The binder covers a largely nonpolar patch, edged with acidic side chains, that spans helices and neighbouring loops on a response regulator from a Sphingobacteriaceae bacterium. It is a 67-residue minibinder that meets this surface with two helices. All structures and outcomes here are computed, with no experiment to confirm them.

Target sequence: MRKILVIDDDTGVLELVEEILNYEGYQVVPLTFCQDILLTISQYDPALIIMDYFLNGINGGALCQLIKQTDATAHLPVLLYSAYPDIKRDLDHFGCDAFLAKPFDITELTQTVSTLLQMNADFLI

Starting binder: SIPELVEAARAEHKATVAPLSKKMDEAHATPDKKKKKEMMEAVMEEWKGFVKAQLAFLLEMRRRAQQ

The predicted pose of the binder on its target:
């Protein structure tokens, strides 16, 4: 069962990303905010996490860093996306597994997601 | 054929998104914060429209292929 957690406070983008991923056969848990990322991961048990870098002023990179620092969740692939190019310089610091600059095309998203989900499947073997 | 139409549509959508990336670069180069935000929002609204159209086309092609 491949659940994808998608966190984005832009409801229009969130809906489109959900529809794209549903078209590819993935189950999506869409959230417009996340108060506690580790609790949310425990609740939904996702195979992949997609986050906007800016979440109502909260730093999605910092959430990614917390996920990667926590033994129970460090193996989960994290995709960050953002309309702001400056975060490319900080990606190694956050430890995300992939980054997409907005705007991106449908194939760019679905190919990245497919690659990240294969990484998780290989890790759990 | 339907698979060929789908591949052509995906290529066309990629070509449609590339100019939006340029417009986003122009927005980021804009010094006035209010104008920058307006330009970025306009790009994202245009992007949402293109993605909606492509996804609707892909769903219709899938529906036809299942008939």
């Amino acid at each position: 069962m491949r659940k994808i957690l998608v966190i984005d406070d832009d409801t229009g983008v969130l809906e489109l990303v959900e529809e794209i991923l549903n078209y590819e056969g993935y189950q999506v848990v869409p959230l417009t905010f996340c108060q506690d990322i580790l609790l949310t991961i425990s609740q939904y048990d996702p195979a992949l996490i997609i986050m906007d870098y800016f979440l109502n002023g909260i730093n999605g990179g910092a959430l990614c860093q917390l996920i990667k620092q926590t033994d129970a969740t460090a193996h989960l692939p994290v995709l960050l996306y953002s309309a702001y190019p400056d975060i490319k310089r900080d990606l190694d610091h956050f430890g995300c597994d992939a980054f997409l600059a907005k705007p991106f095309d449908i194939t760019e998203l679905t190919q990245t997601v497919s690659t990240l989900l294969q990484m998780n499947a290989d890790f759990l073997i | 054929s339907i698979p060929e139409l789908v591949e052509a549509a995906r290529a066309e959508h990629k070509a449609t998104v590339a100019p939006l990336s340029k417009k986003m670069d122009e927005a980021h180069a804009t010094p006035d914060k209010k104008k920058k935000k307006e330009m970025m929002e306009a790009v994202m609204e245009e992007w949402k429209g293109f993605v909606k159209a492509q996804l609707a086309f892909l769903l219709e092609m899938r529906r036809r292929a299942q008939q």

Each mutant is made from, and compared with, the baseline, meaning the best design so far. Mutations are always in the binder.

## Phenylalanine at 55

What does Leu55Phe do in the binder's second helix? It is predicted to impair binding. Leucine lies against the target's Glu19 and Ile20, and the ring keeps both while reaching Tyr23. The added contact brings no benefit, perhaps because a flat, bulky ring fits less well.

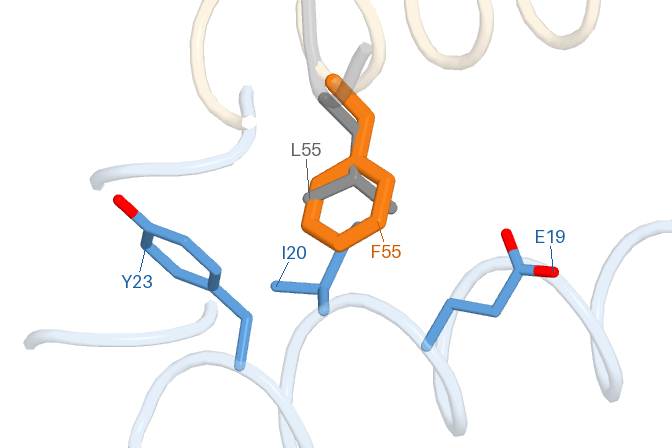
Leu55Phe, with the old side chain in gray, the new in orange, and target residues Glu19, Ile20 and Tyr23 in blue. Only one of the repeated predictions is pictured each time, with dashes for its possible hydrogen bonds; a bond that most other predictions lack is treated as absent in the text.

## Positions 20, 40 and 55

How does Leu20Ile/Met40Arg/Leu55Asp fare? Binding is predicted to be greatly impaired, and the mutant cannot be placed reliably on the target. Previously, Leu20 grazed target Pro103, Met40 covered target Ala83 and Tyr84, and Leu55 met target Glu19 and Ile20. Charges at those packing sites may be costly, especially aspartate beside a glutamate, but no mutation is isolated.

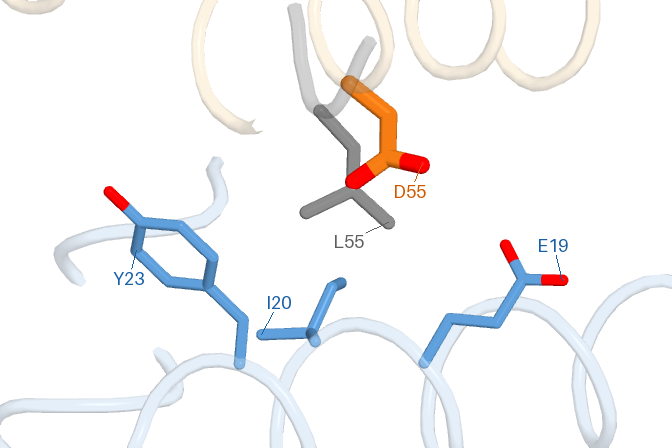
Leu55Asp laid onto the earlier pose, beside target Glu19, Ile20 and Tyr23.

## Leucine at 54

What comes of Gln54Leu in the second helix? This mutant is predicted to improve binding and becomes the baseline. Glutamine touched the target's Ile106, whereas leucine spans Leu16 and Ile106, plausibly a better match for such greasy neighbours. On the binder's first helix, Val6 now meets target Tyr23, and Arg10 and His13 meet target Ile106, although the binder's Lys48 and Val51 lose some packing.

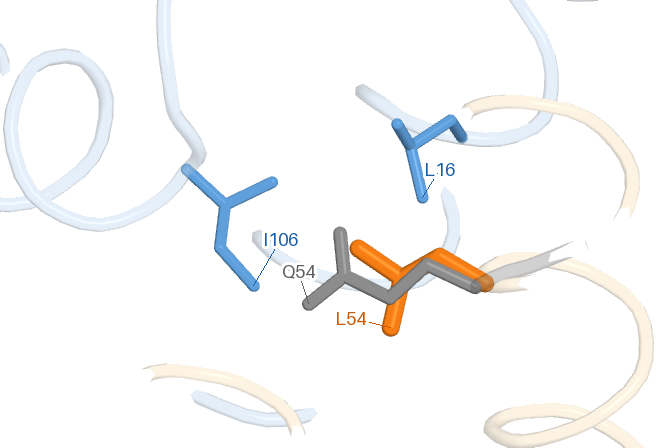
Gln54Leu with target Leu16 and Ile106, the old binder laid onto the new pose.

## Leucine at 6

Does Val6Leu, early in the first helix, make a difference? Yes, the prediction is impaired binding. Either side chain rests on the target's Tyr23. The binder's Leu58 and Arg62 gain backbone hydrogen bonds with that tyrosine, while Leu58 leaves target Ile20, changes that offer no clear explanation.

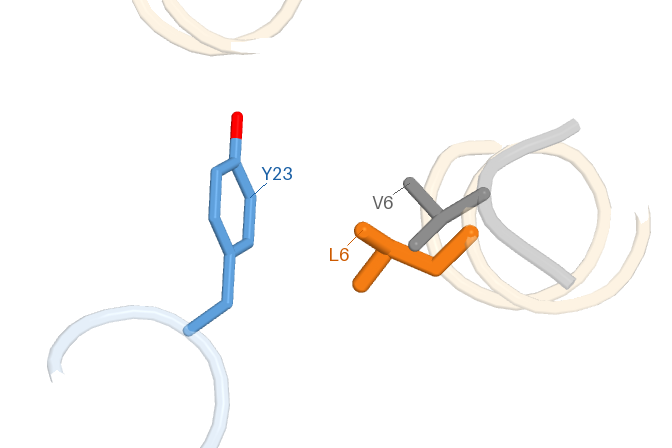
Val6Leu beside target Tyr23.

## Phenylalanine at 55, beside Leu54

How does Leu55Phe behave with Leu54 in place? Again, it is predicted to impair binding. Leucine here touches the target's Glu15, Leu16 and Glu19, while the ring lies over Glu19, Ile20 and Tyr23. The binder's Val6, Arg10 and Lys14 lose contacts, suggesting that accommodating the ring unsettles the first helix.

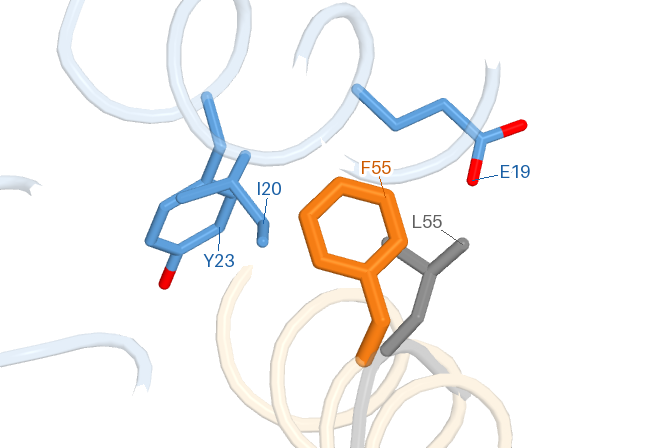
Leu55Phe with target Glu19, Ile20 and Tyr23, the old binder laid onto the new pose.

## Methionine at 6

What happens with Val6Met? Impaired binding is predicted. Methionine retains the target's Tyr23 and extends to Ile106, but binder Trp47 loses its hydrogen bond to the backbone of target Phe104, and binder Leu58 and Arg62 shed packing. These losses may outweigh the longer reach.

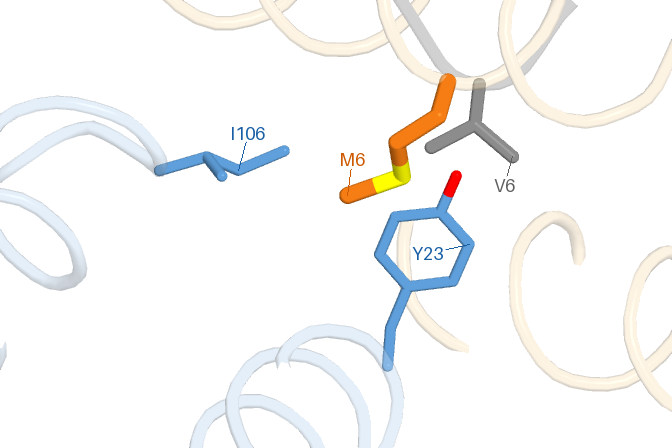
Val6Met with target Tyr23 and Ile106.

## Valine at 58

What is the effect of Leu58Val in the second helix? The mutation is predicted to impair binding. Leucine sat against the target's Glu19 and Ile20, whereas valine touches only Tyr23, and the binder's Val6, Arg10 and Val17 lose contacts. Valine may be too short to preserve the earlier arrangement.

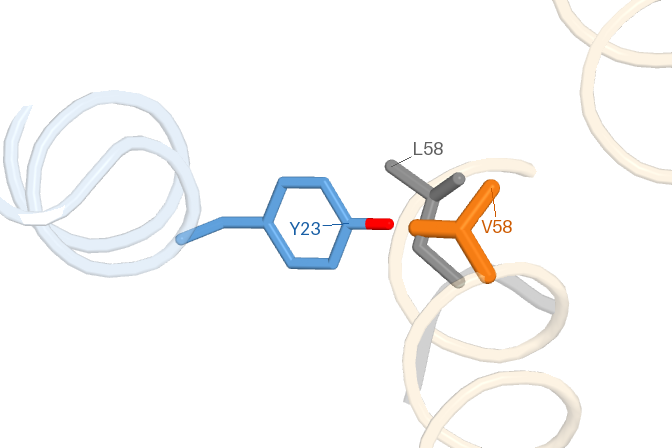
Leu58Val with target Tyr23, the old binder laid onto the new pose.

## Positions 10, 13 and 48

Where does Arg10Gly/His13Asn/Lys48His lead? Together these are predicted to impair binding. Gly10 gives up arginine's salt bridge to target Glu24, and His48 replaces a salt bridge to target Asp10 with a hydrogen bond. Asn13 stays against target Asp105 and Ile106, bonding to the latter's backbone. Lost charge pairing or glycine's tendency to loosen helices could be responsible, but the effects cannot be separated.

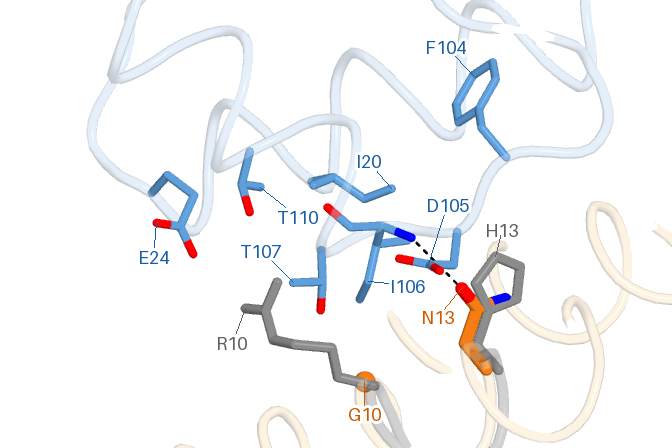
Arg10Gly/His13Asn near target residues including Glu24, Asp105 and Ile106.

## Positions 10, 20 and 59

What about Arg10Lys/Leu20Arg/Leu59Val? The combination is predicted to impair binding. Lys10 lacks the salt bridge to target Glu24 and only brushes the target's Asp105 and Thr107. Arg20 still meets target Pro103, while Val59 exchanges target Glu19 for Tyr23. The whole binder shifts, and its Val17 leaves target Pro103 and Phe104, with no single mutation clearly to blame.

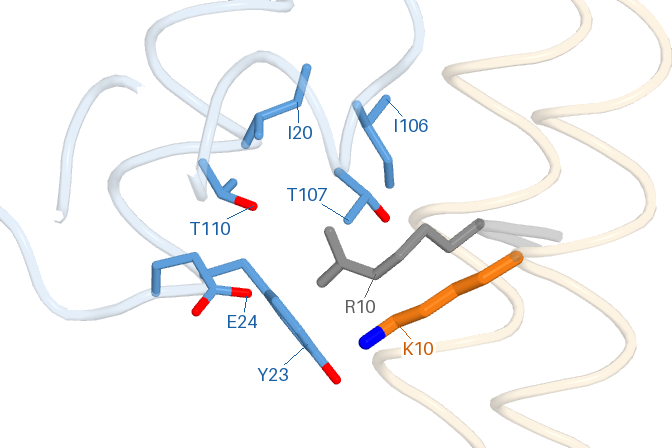
Arg10Lys near target residues including Glu24, Ile106 and Thr107.

## Proline at 55

How does the binder respond to Leu55Pro? Binding is predicted to be severely impaired. Leucine's packing against the target's Glu15, Leu16 and Glu19 disappears, and proline finds no lasting partner. Lacking a backbone amide hydrogen, it probably also disturbs the second helix.

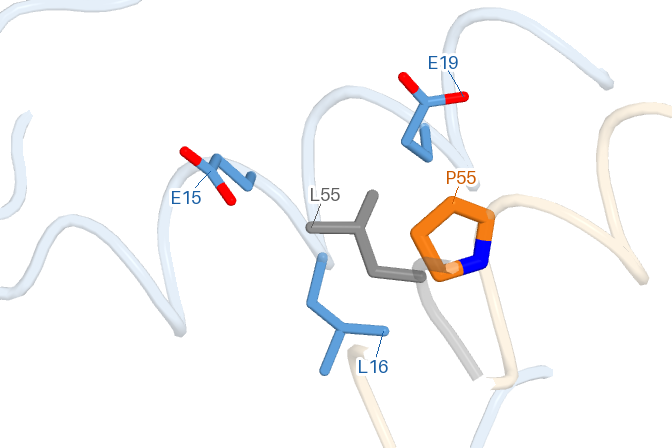
Leu55Pro with target Glu15, Leu16 and Glu19.

## Isoleucine at 6

What does Val6Ile bring? It is predicted to improve binding and is carried forward alongside Leu54. Isoleucine keeps the contact with target Tyr23, while binder Val51 gains target Val13 and binder Leu58 loses target Ile20. Unlike leucine and methionine, isoleucine shares valine's branch next to the backbone, so it may add nonpolar surface while preserving a suitable shape.

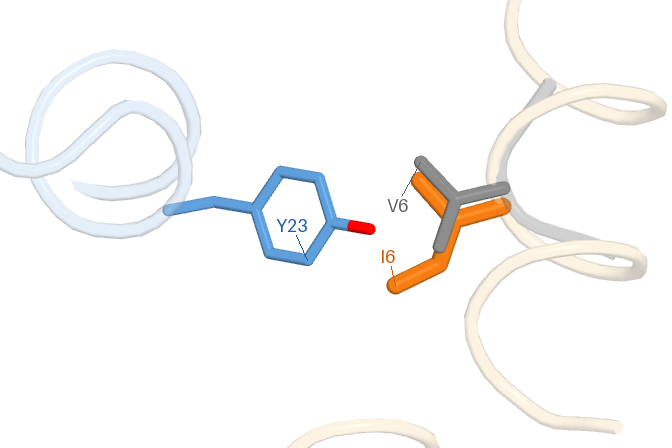
Val6Ile beside target Tyr23.

## Glutamate at 29

Does Ala29Glu in the first helix matter? It does, as it is predicted to impair binding greatly. Neither residue touches the target consistently. Elsewhere, binder His13 loses a hydrogen bond to the backbone of target Ile106, and binder Leu20 and Val51 lose packing. The contacts do not explain so large an effect.

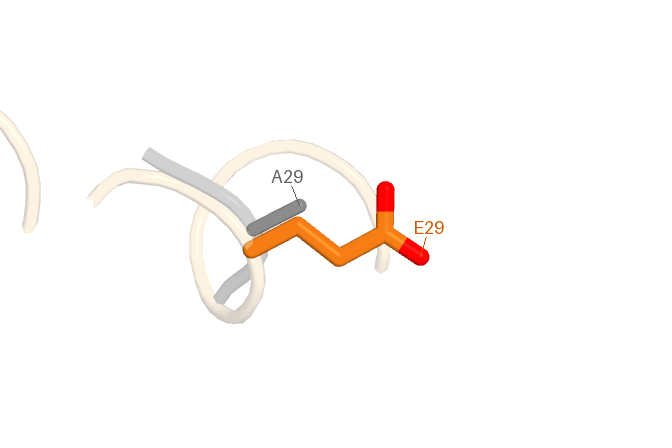
Ala29Glu, with no target residue near enough to draw.

## Asparagine at 28

What follows from His28Asn, one position earlier? A large impairment of binding is predicted. Both side chains touch the target's Pro85, but only histidine hydrogen bonds to the backbone of target Ala83. Asparagine may be too short to make that link. Binder His13 also loses its bond to target Ile106.

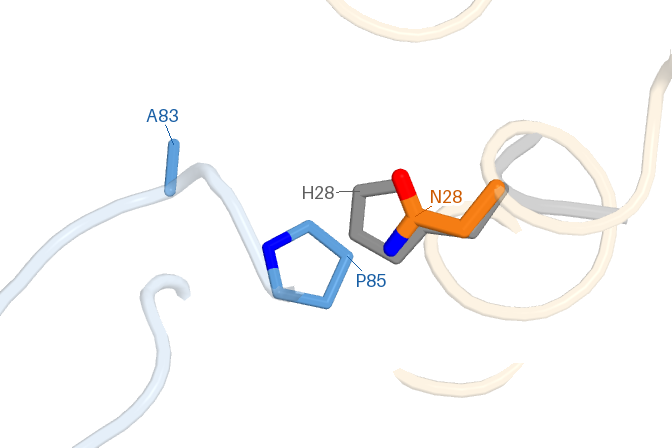
His28Asn with target Ala83 and Pro85.

## Tyrosine at 55

How does Leu55Tyr compare with the baseline? It is predicted to impair binding. Tyrosine trades the target's Glu15 and Leu16 for Glu19, Ile20, Tyr23 and Ile106. The binder moves, and its Ile6, Arg10 and His13 lose contacts, so the ring may compete for surface that the first helix occupied.

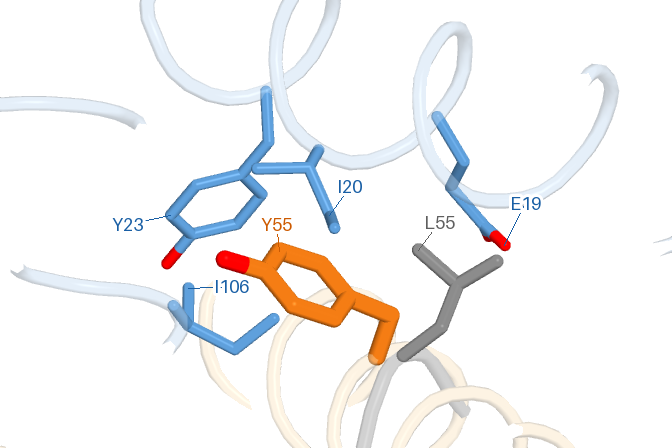
Leu55Tyr with target Glu19, Ile20, Tyr23 and Ile106, the old binder laid onto the new pose.

## Positions 13, 21 and 37

What results from His13Phe/Ser21Gln/Lys37Glu? The set is predicted to improve binding, and all three join the baseline. Phe13 rests on target Ile106, giving up histidine's hydrogen bond there and its contact with target Asp105. Gln21 keeps serine's bond to the backbone of target Pro103, packs against that proline and adds a hydrogen bond to target Glu108. Position 37 has no stable target contact either way. Glutamine's reach and phenylalanine's nonpolar face could both help, but neither is tested alone.

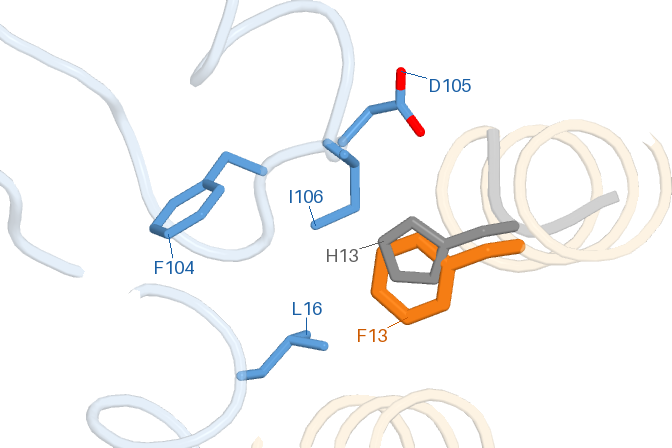
His13Phe with target Leu16, Phe104, Asp105 and Ile106.

## Tryptophan at 43

What does Val43Trp do in the second helix? It is predicted to impair binding sharply. Valine touches the target's Pro103, and tryptophan adds Ala83 and Lys102. However, binder Gln21 loses its hydrogen bonds to target Pro103 and Glu108, and binder Lys14 leaves target Asp105, suggesting that the large ring crowds this loop.

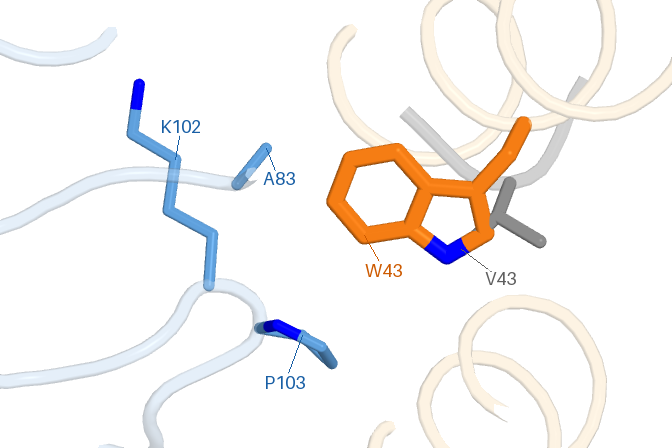
Val43Trp with target Ala83, Lys102 and Pro103.

## What the predictions favor

The best design carries Val6Ile/His13Phe/Ser21Gln/Lys37Glu/Gln54Leu. These mutations are predicted to improve binding greatly over the start, and the interface is modelled with confidence.

Final binder: SIPELIEAARAEFKATVAPLQKKMDEAHATPDKKKKEEMMEAVMEEWKGFVKALLAFLLEMRRRAQQ

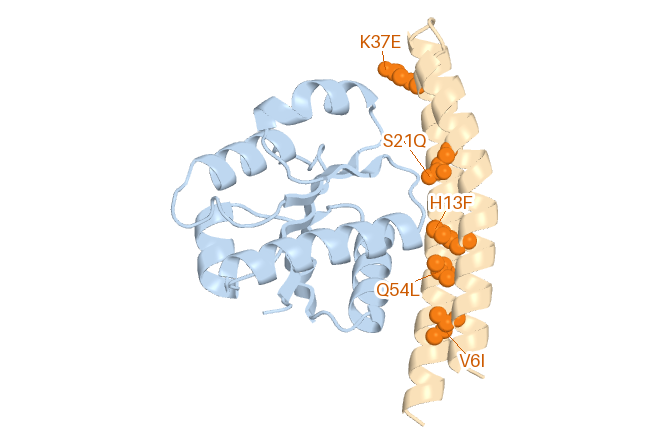
The final complex, with the target in pale blue, the binder in pale orange and side chains that differ from the start as orange spheres.

Over the target's Leu16, Ile20, Tyr23 and Ile106, the predictions favor nonpolar side chains of particular shapes: leucine at binder positions 54, 55 and 58, and isoleucine at 6. At the target's loops they favor a compact binder Val43 and a binder His28 that reaches the backbone of target Ala83. The binder's Trp47 lies across target Val13 and Lys102 to Phe104, with binder Val17, Met24 and Met44 also covering that loop, although none of these is varied.

The favored polar links include salt bridges from binder Arg10, Lys48 and Arg62 to target Glu24, Asp10 and Glu19, respectively. The binder's Phe13, Gln21 and Glu37 are supported only as a group.

In the binder, the predictions argue against aromatic rings or proline at 55, tryptophan at 43, valine at 58, leucine or methionine at 6, asparagine at 28 and glutamate at 29. Combinations that put charges at packing sites or remove salt bridges also fare poorly. A larger side chain can touch more of this target yet lower predicted binding, often while displacing contacts elsewhere.